The target is a tail tubular protein from Pseudomonas mediterranea, possibly just one domain of it. The site spans helices, strands and loops, with hydrophobic side chains lying among charged ones.

Target sequence: MNLQELLEELRENILRDTSDAAVADAGDFLFDDKSLVRYINDAEVQFAKSTLCLRDETTPGVCHLQLVAGQTEYELDQRVLSLFGARVGNRHLKRTTYAAMTRFRGDVSFSPAVETWGHNHGGPAVFYSDRESAKVGVYPAPSAEFIASTGGVLIMRVARKPLKPLVATDLKAEPEVKSEYHLDMLEWAAWRALRNHDHDVENMAKASAHKKRFTDATKELEVAAKRLLAQDIQFGVSTNWS

The starting design, a 67-residue minibinder with two helices joined by a loop: STQREDDIYLAQVMVAFLKFLLRAAAEWAAAGHGPGDDPDHPGNLTPEQIAAEEQEVREHEEFLRQQ

The predicted pose of the binder on its target:
Amino acid sequence: MNLQELLEELRENILRDTSDAAVADAGDFLFDDKSLVRYINDAEVQFAKSTLCLRDETTPGVCHLQLVAGQTEYELDQRVLSLFGARVGNRHLKRTTYAAMTRFRGDVSFSPAVETWGHNHGGPAVFYSDRESAKVGVYPAPSAEFIASTGGVLIMRVARKPLKPLVATDLKAEPEVKSEYHLDMLEWAAWRALRNHDHDVENMAKASAHKKRFTDATKELEVAAKRLLAQDIQFGVSTNWS
Amino acid sequence: STQREDDIYLAQVMVAFLKFLLRAAAEWAAAGHGPGDDPDHPGNLTPEQIAAEEQEVREHEEFLRQQ
């Protein structure tokens, strides 16, 4: 559905709000287009967060980072939700965690030898991310020679938020989320609309029902997304290292 | 550096890191923890993950032995 169809469905079929000027009363026209567009945009963000359905490795401002010699950690674009993989040139990095990397780098049995080996051409071998942090790390830190020879661009496979919000002035625009999920998204938008409008007990009960329908609709996709993230750790770049 | 030198370096890095993970998994199991107990612990590996990491170490060590 485009934005016009989303607004009509939300207003007319879900919220049952009227814009008929012949019936117009300030109390009868409860939701303006600007507010409903804001709630639809929030719904798309919430759906993407819950399901990790918007996957990307090509958008430069989101998925590409210029590596810096001697630097291990970098800030992620705020639209990044999770990392599934990363590569530099044709070299796919093994995925790990901040916890594993912190313990490895502090382990005198292993890390000093690795740093000695990396002094002149230490390209990254692993990447690590924090599920709650807006940062990504690579290890070992890349050398200036590695950056010069490869270009030093970290290319990430991410789950992200929508790139562009829907705007009320472009009614033909469509969400990035697939159309088969648009009715599910509108349940969240309906919850937002009813929650933020008058403290009518009937509206609060309807709001809670909408939120539950959204949560039920996203639950299986959320479980699948969590399973995929766990599998990506197991199957990192091991075949590229033989 | 050459491609061969880069490949040797990366194999050495991966052997060190993977052996660290396998030691962490052995310590985690010795403490009585299972693969699902703390998903963020570095030793929290499934039997399938442990087998995959052990195989990857063998492959890198064989590559290094041939150099």

All structures and binding effects described here come from computation, and none has been observed experimentally.

The binder's first helix lays Y9, L10, V13, F17 and F20 along a target surface that includes M101, F104, W117, A125 and V126. Its loop reaches target R103, and its second helix meets target K94 and W241. Throughout, residues numbered above 67 belong to the target and the others to the binder.

## Round 1: L10D, T46H, E56W

L10, in the first helix, rests against target R91 and A125. T46 in the loop grazes Q234, and E56 in the second helix forms a salt bridge with K94. The variant ranks lower than the starting design.

D10 pairs with R91 and touches W241, but H46 has no stable contact and W56 only brushes V237. The new salt bridge may not repay the loss of the old one and of a hydrophobic leucine, though the effects cannot be separated.

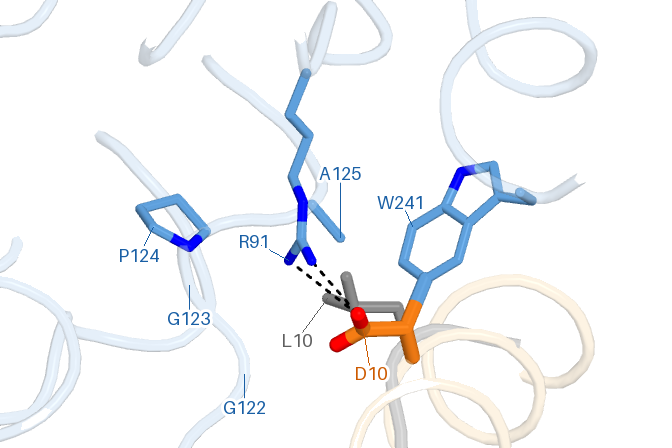
L10D near target R91, A125 and W241, with the old side chain gray, the new one orange and target residues blue. The close-ups each come from a single predicted structure, whose polar contacts are dashed; the text goes by what most predictions agree on, which may be fewer bonds.

## Round 2: Q3M, M14F, L21G

All three substitutions fall in the first helix, where Q3 has no lasting contact, M14 leans on target K94 and L21 skims A100. Together they are predicted to diminish binding sharply.

The variant cannot be placed reliably on the target, so there are no contacts to explain this. One plausible contributor is glycine, whose flexibility tends to destabilize a helix.

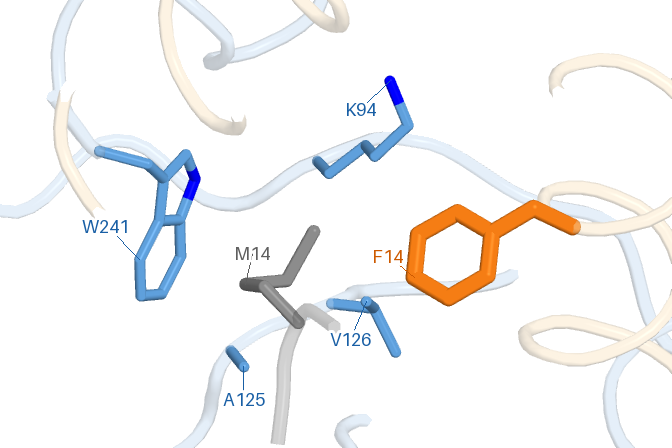
M14F, overlaid on the earlier design's pose, beside target K94, A125, V126 and W241.

## Round 3: F17M, R23S, E53G

F17 sits among target T96, M101, F104 and V126. Farther along the first helix, R23 pairs with D107 and touches F110, while E53 in the second pairs with K94. This combination ranks lower.

M17 keeps most of the ring's neighbors, losing T96 and adding Y139 and F235. S23 hardly reaches F110, and G53 has no regular partner. Losing the salt bridges could matter as much as losing the ring.

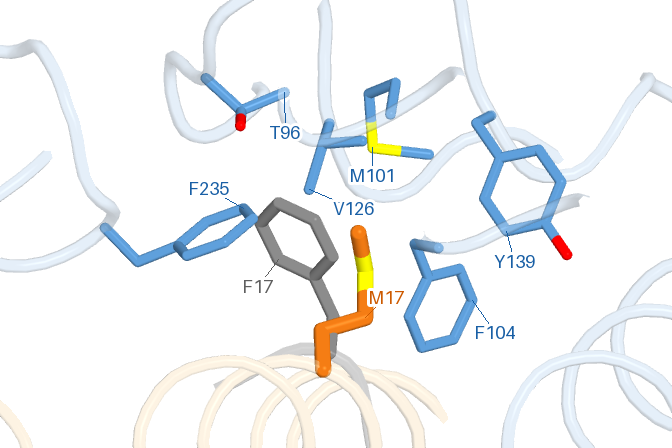
F17M among target T96, M101, F104, V126, Y139 and F235.

## Round 4: M14F, F20Y, P42K

M14 touches target K94, F20 lies against R103, F104, D107 and F110, and the loop's P42 meets A100 and R103. The prediction is diminished binding.

The binder shifts on the target. F14 adds A125 and F235, and Y20 keeps the same neighbors, but K42 loses the proline's contacts. A flexible, positive lysine may be a poor replacement for a rigid proline beside R103, although it is not tested alone.

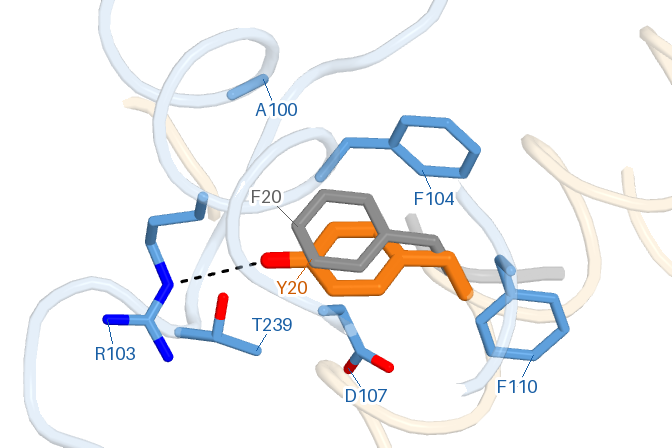
F20Y with target R103, F104, D107 and F110.

## Round 5: L10W, Q12E, Q49E

L10 contacts target R91 and A125, nearby Q12 rests on W117, and Q49 in the second helix meets Q234. Against the starting design, the variant ranks lower.

W10 and E12 keep their predecessors' partners, while E49 lets go of Q234 and the binder's S1 leaves target H121. Either the bulk of tryptophan or the added negative charge could be responsible.

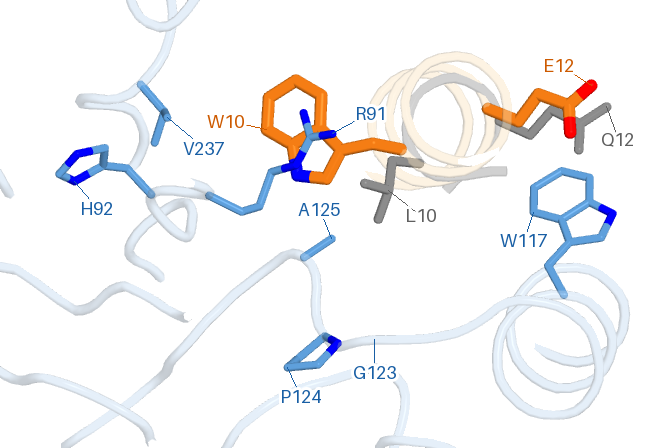
L10W and Q12E near target R91, W117 and A125.

## Round 6: V13E

V13, midway along the first helix, nestles against target V114, A125 and P140. With this single substitution, the design ranks far lower.

No dependable bound arrangement emerges. The valine's partners are all nonpolar, so a glutamate would probably have to shed water without finding a compensating charge.

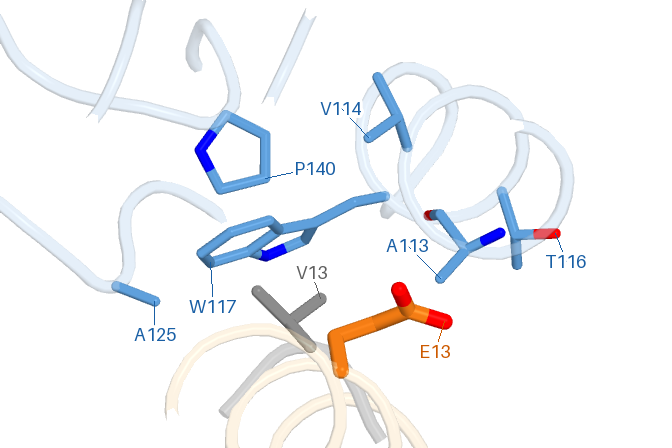
V13E beside target V114, W117, A125 and P140.

## Round 7: L10W

Here tryptophan replaces the leucine beside target R91 and A125 with no accompanying change. It is predicted to diminish binding.

W10 keeps those partners and reaches W117, but the binder moves. Its Y9 loses target G122 and its V13 loses P140, while E27 and D40 gain salt bridges to R103 and R95, respectively. The large indole seems to fit only at the expense of neighboring packing.

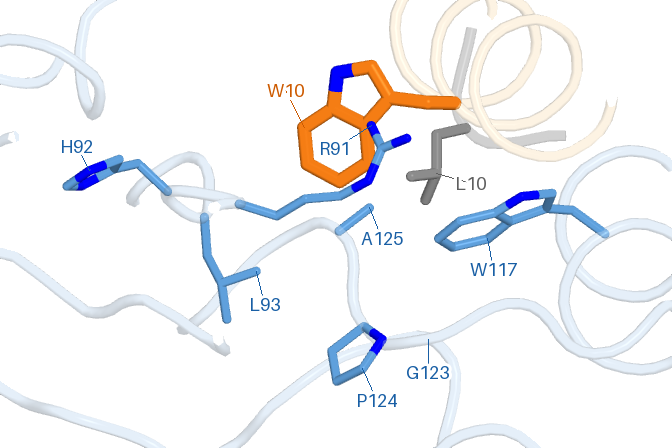
L10W with target R91, H92, W117 and A125.

## Round 8: E5D, L10Q, H60L

E5, early in the first helix, has no consistent partner. L10 lies against target R91 and A125, and H60 in the second helix touches W241. The result ranks lower.

Q10 retains the leucine's neighbors and hydrogen-bonds to the backbone of G123, and L60 contacts F235 and W241. These gains do not explain the drop, though binder S1 again loses H121. Position 10 may prefer a nonpolar side chain, which would also fit round 1.

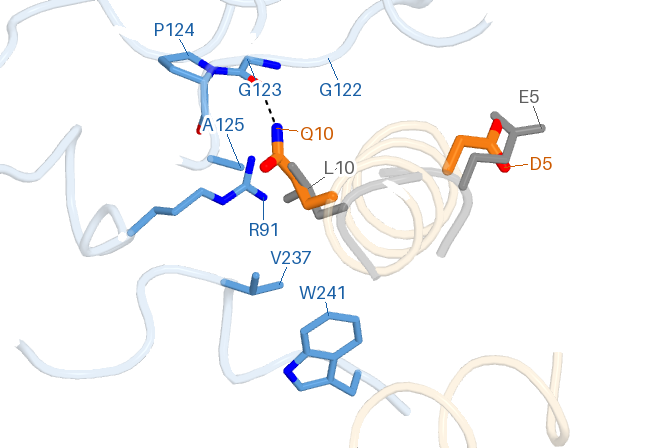
L10Q and E5D, shown with target R91, G123, A125 and W241.

## Round 9: F17D

Aspartate takes the place of the ring lodged among target T96, M101, F104 and V126. Predicted binding diminishes greatly.

The binder's position becomes uncertain. A short, charged side chain would leave this largely hydrophobic pocket underfilled and be poorly solvated within it, which probably accounts for the loss.

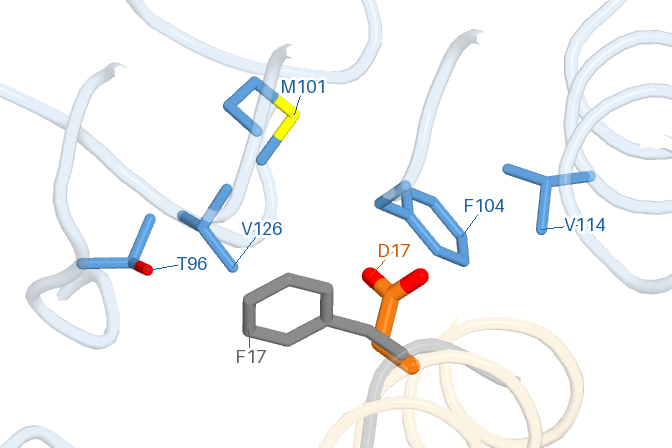
F17D, laid onto the earlier design's pose, among target T96, M101, F104 and V126.

## Round 10: L10F, G34K, N44D

L10 touches target R91 and A125, whereas the loop residues G34 and N44 make no sustained contact. The variant ranks higher and becomes the best design so far, so all three substitutions carry forward.

F10 has the same partners as the leucine, and K34 and D44 stay off the target. Binder L18 loses K94 and Q49 loses Q234, so the contacts offer no clear explanation. A phenyl ring may cover the arginine and alanine better than leucine without tryptophan's bulk, but the loop changes could also contribute.

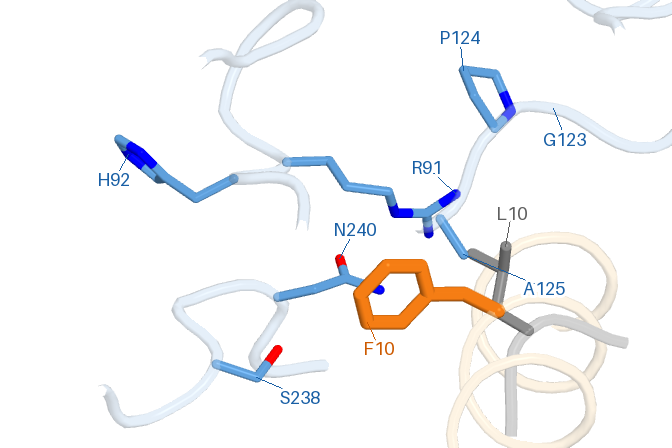
L10F beside target R91, H92, P124 and A125.

## Round 11: A52S, E53Y, F63Y

In the second helix, A52 grazes target Q234, E53 forms a salt bridge with K94, and F63 brushes S242. The ranking is essentially unchanged, and the substitutions are not kept.

Y53 lies against K94 and hydrogen-bonds to the backbone of I233, while S52 and Y63 have no stable partners. The tyrosine's interactions may roughly make up for the salt bridge.

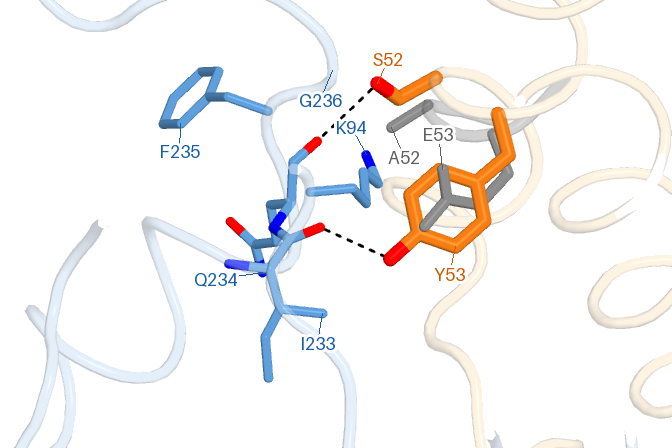
E53Y and A52S near target K94, I233 and Q234.

## Round 12: D7N, F17L, K19F

In the first helix of the best design so far, D7 pairs with target R91 and touches S242, F17 occupies its pocket by M101 and F104, and K19 rests on F110. This variant ranks far lower.

It has no trustworthy placement from which to read contacts. Leucine may fill the pocket less well than phenylalanine, but neutralizing D7 or replacing K19 could also be costly.

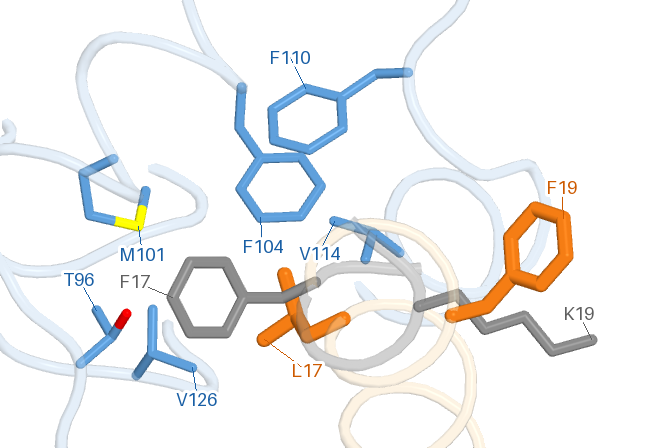
F17L and K19F with target M101, F104, F110 and V126.

## Round 13: Q55R

Q55 lies in the second helix and makes no persistent contact with the target. Predicted binding stays about level, and glutamine is retained.

R55 finds no partner either, although binder Y9 picks up target G123. The side chain probably faces solvent, where an added charge matters little.

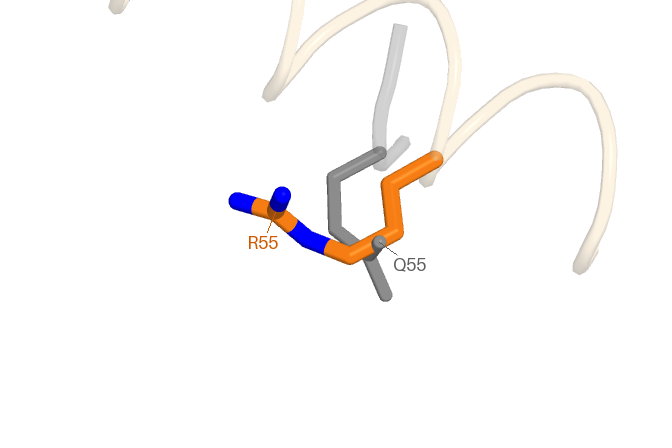
Q55R, with no target residue near enough to draw.

## Round 14: Y9S, E53D, F63L

Y9 rests on target W117, E53 pairs with K94, and F63 just reaches S242. These substitutions are predicted to diminish binding.

D53 preserves the salt bridge and L63 lightly touches V237, but S9 keeps only a glancing contact with W117. The loss of aromatic packing there is the likeliest cause, though it is not isolated.

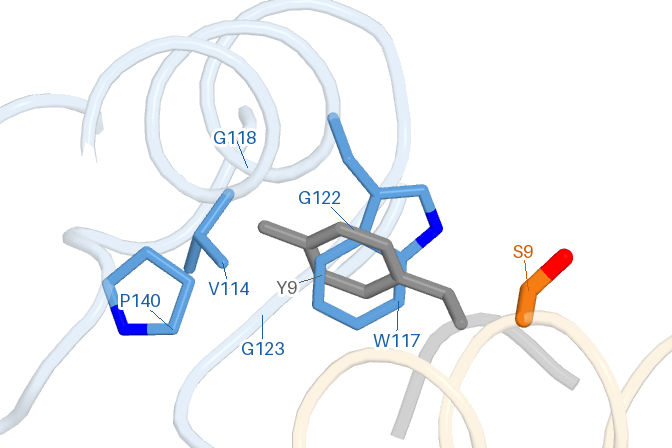
Y9S near target V114, W117, G118 and G122.

## Round 15: F17Q

Glutamine replaces the phenylalanine held by target T96, M101, F104 and V126. The design ranks much lower.

How it would sit on the target is unresolved. Since glutamine is neutral, charge alone is unlikely to explain the earlier aspartate result. The pocket appears to need a large nonpolar surface.

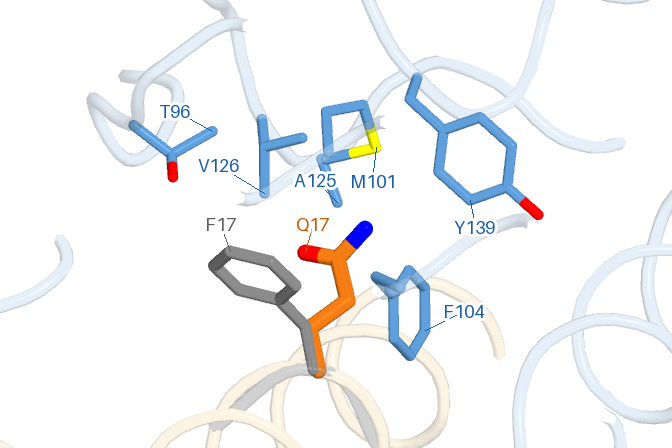
F17Q, superimposed on the earlier design's pose, with target T96, M101, F104 and V126.

## Round 16: H60F

H60 touches target W241 in the starting design but has no lasting contact in the best design so far. Phenylalanine here is predicted to boost binding, and it is kept.

F60 settles against W241, plausibly because a nonpolar ring suits the indole better than histidine does. Contacts also change at a distance: binder S1 and E5 gain target W117 and Y9 gains V114, while Q12 loses W117, V13 loses V114 and F20 loses F110. Some of the benefit may therefore be indirect.

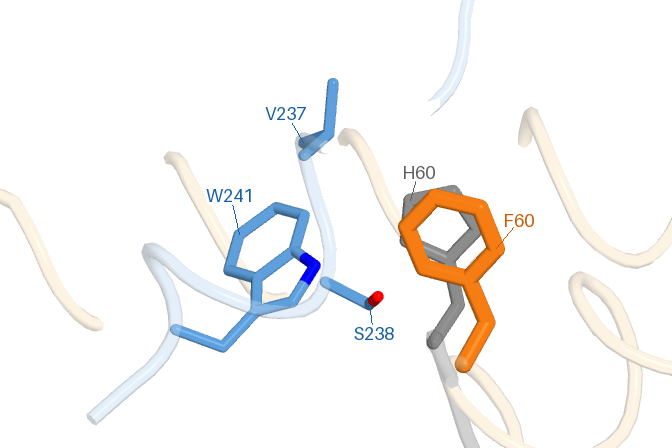
H60F beside target V237, S238 and W241.

## The final design and what the target favors

The best design overall comes from round 16 and carries L10F, G34K, N44D and H60F. It ranks far higher than the starting design, and its interface is predicted with confidence.

Final sequence: STQREDDIYFAQVMVAFLKFLLRAAAEWAAAGHKPGDDPDHPGDLTPEQIAAEEQEVREFEEFLRQQ

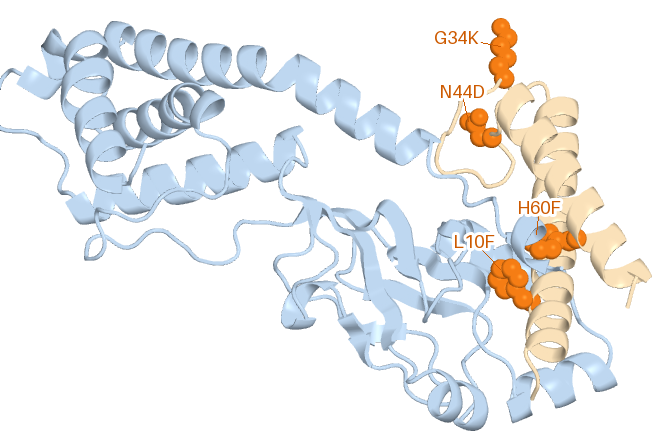
The final complex, with the target pale blue, the binder pale orange and side chains that differ from the start as orange spheres.

The predictions favor a hydrophobic face on the binder's first helix, with the clearest evidence at positions 13 and 17. They support a small nonpolar residue such as V13 against target A125 and P140, and phenylalanine at 17 among T96, M101, F104 and V126. Every variant replacing F17 ranks lower, although methionine and leucine are tried only alongside other changes.

Around this core, the favored design has aromatic rings: Y9 on target W117, F10 on R91 and A125, F20 on R103 and F104, and F60 on W241. Of these, only F60 has its benefit isolated. At the edges, it keeps P42 against target R103 and salt bridges from D7 to R91 and from E53 to K94, though tyrosine appears tolerable at 53.

Above all, the predictions argue against a carboxylate at 13 or 17 and a polar amide at 17. They also disfavor tryptophan at 10 and, less certainly, polar residues at 10, a small side chain at 9 and glycine within the helices. A new salt bridge or hydrogen bond is not enough to recommend a substitution, since several variants gain one and still rank lower.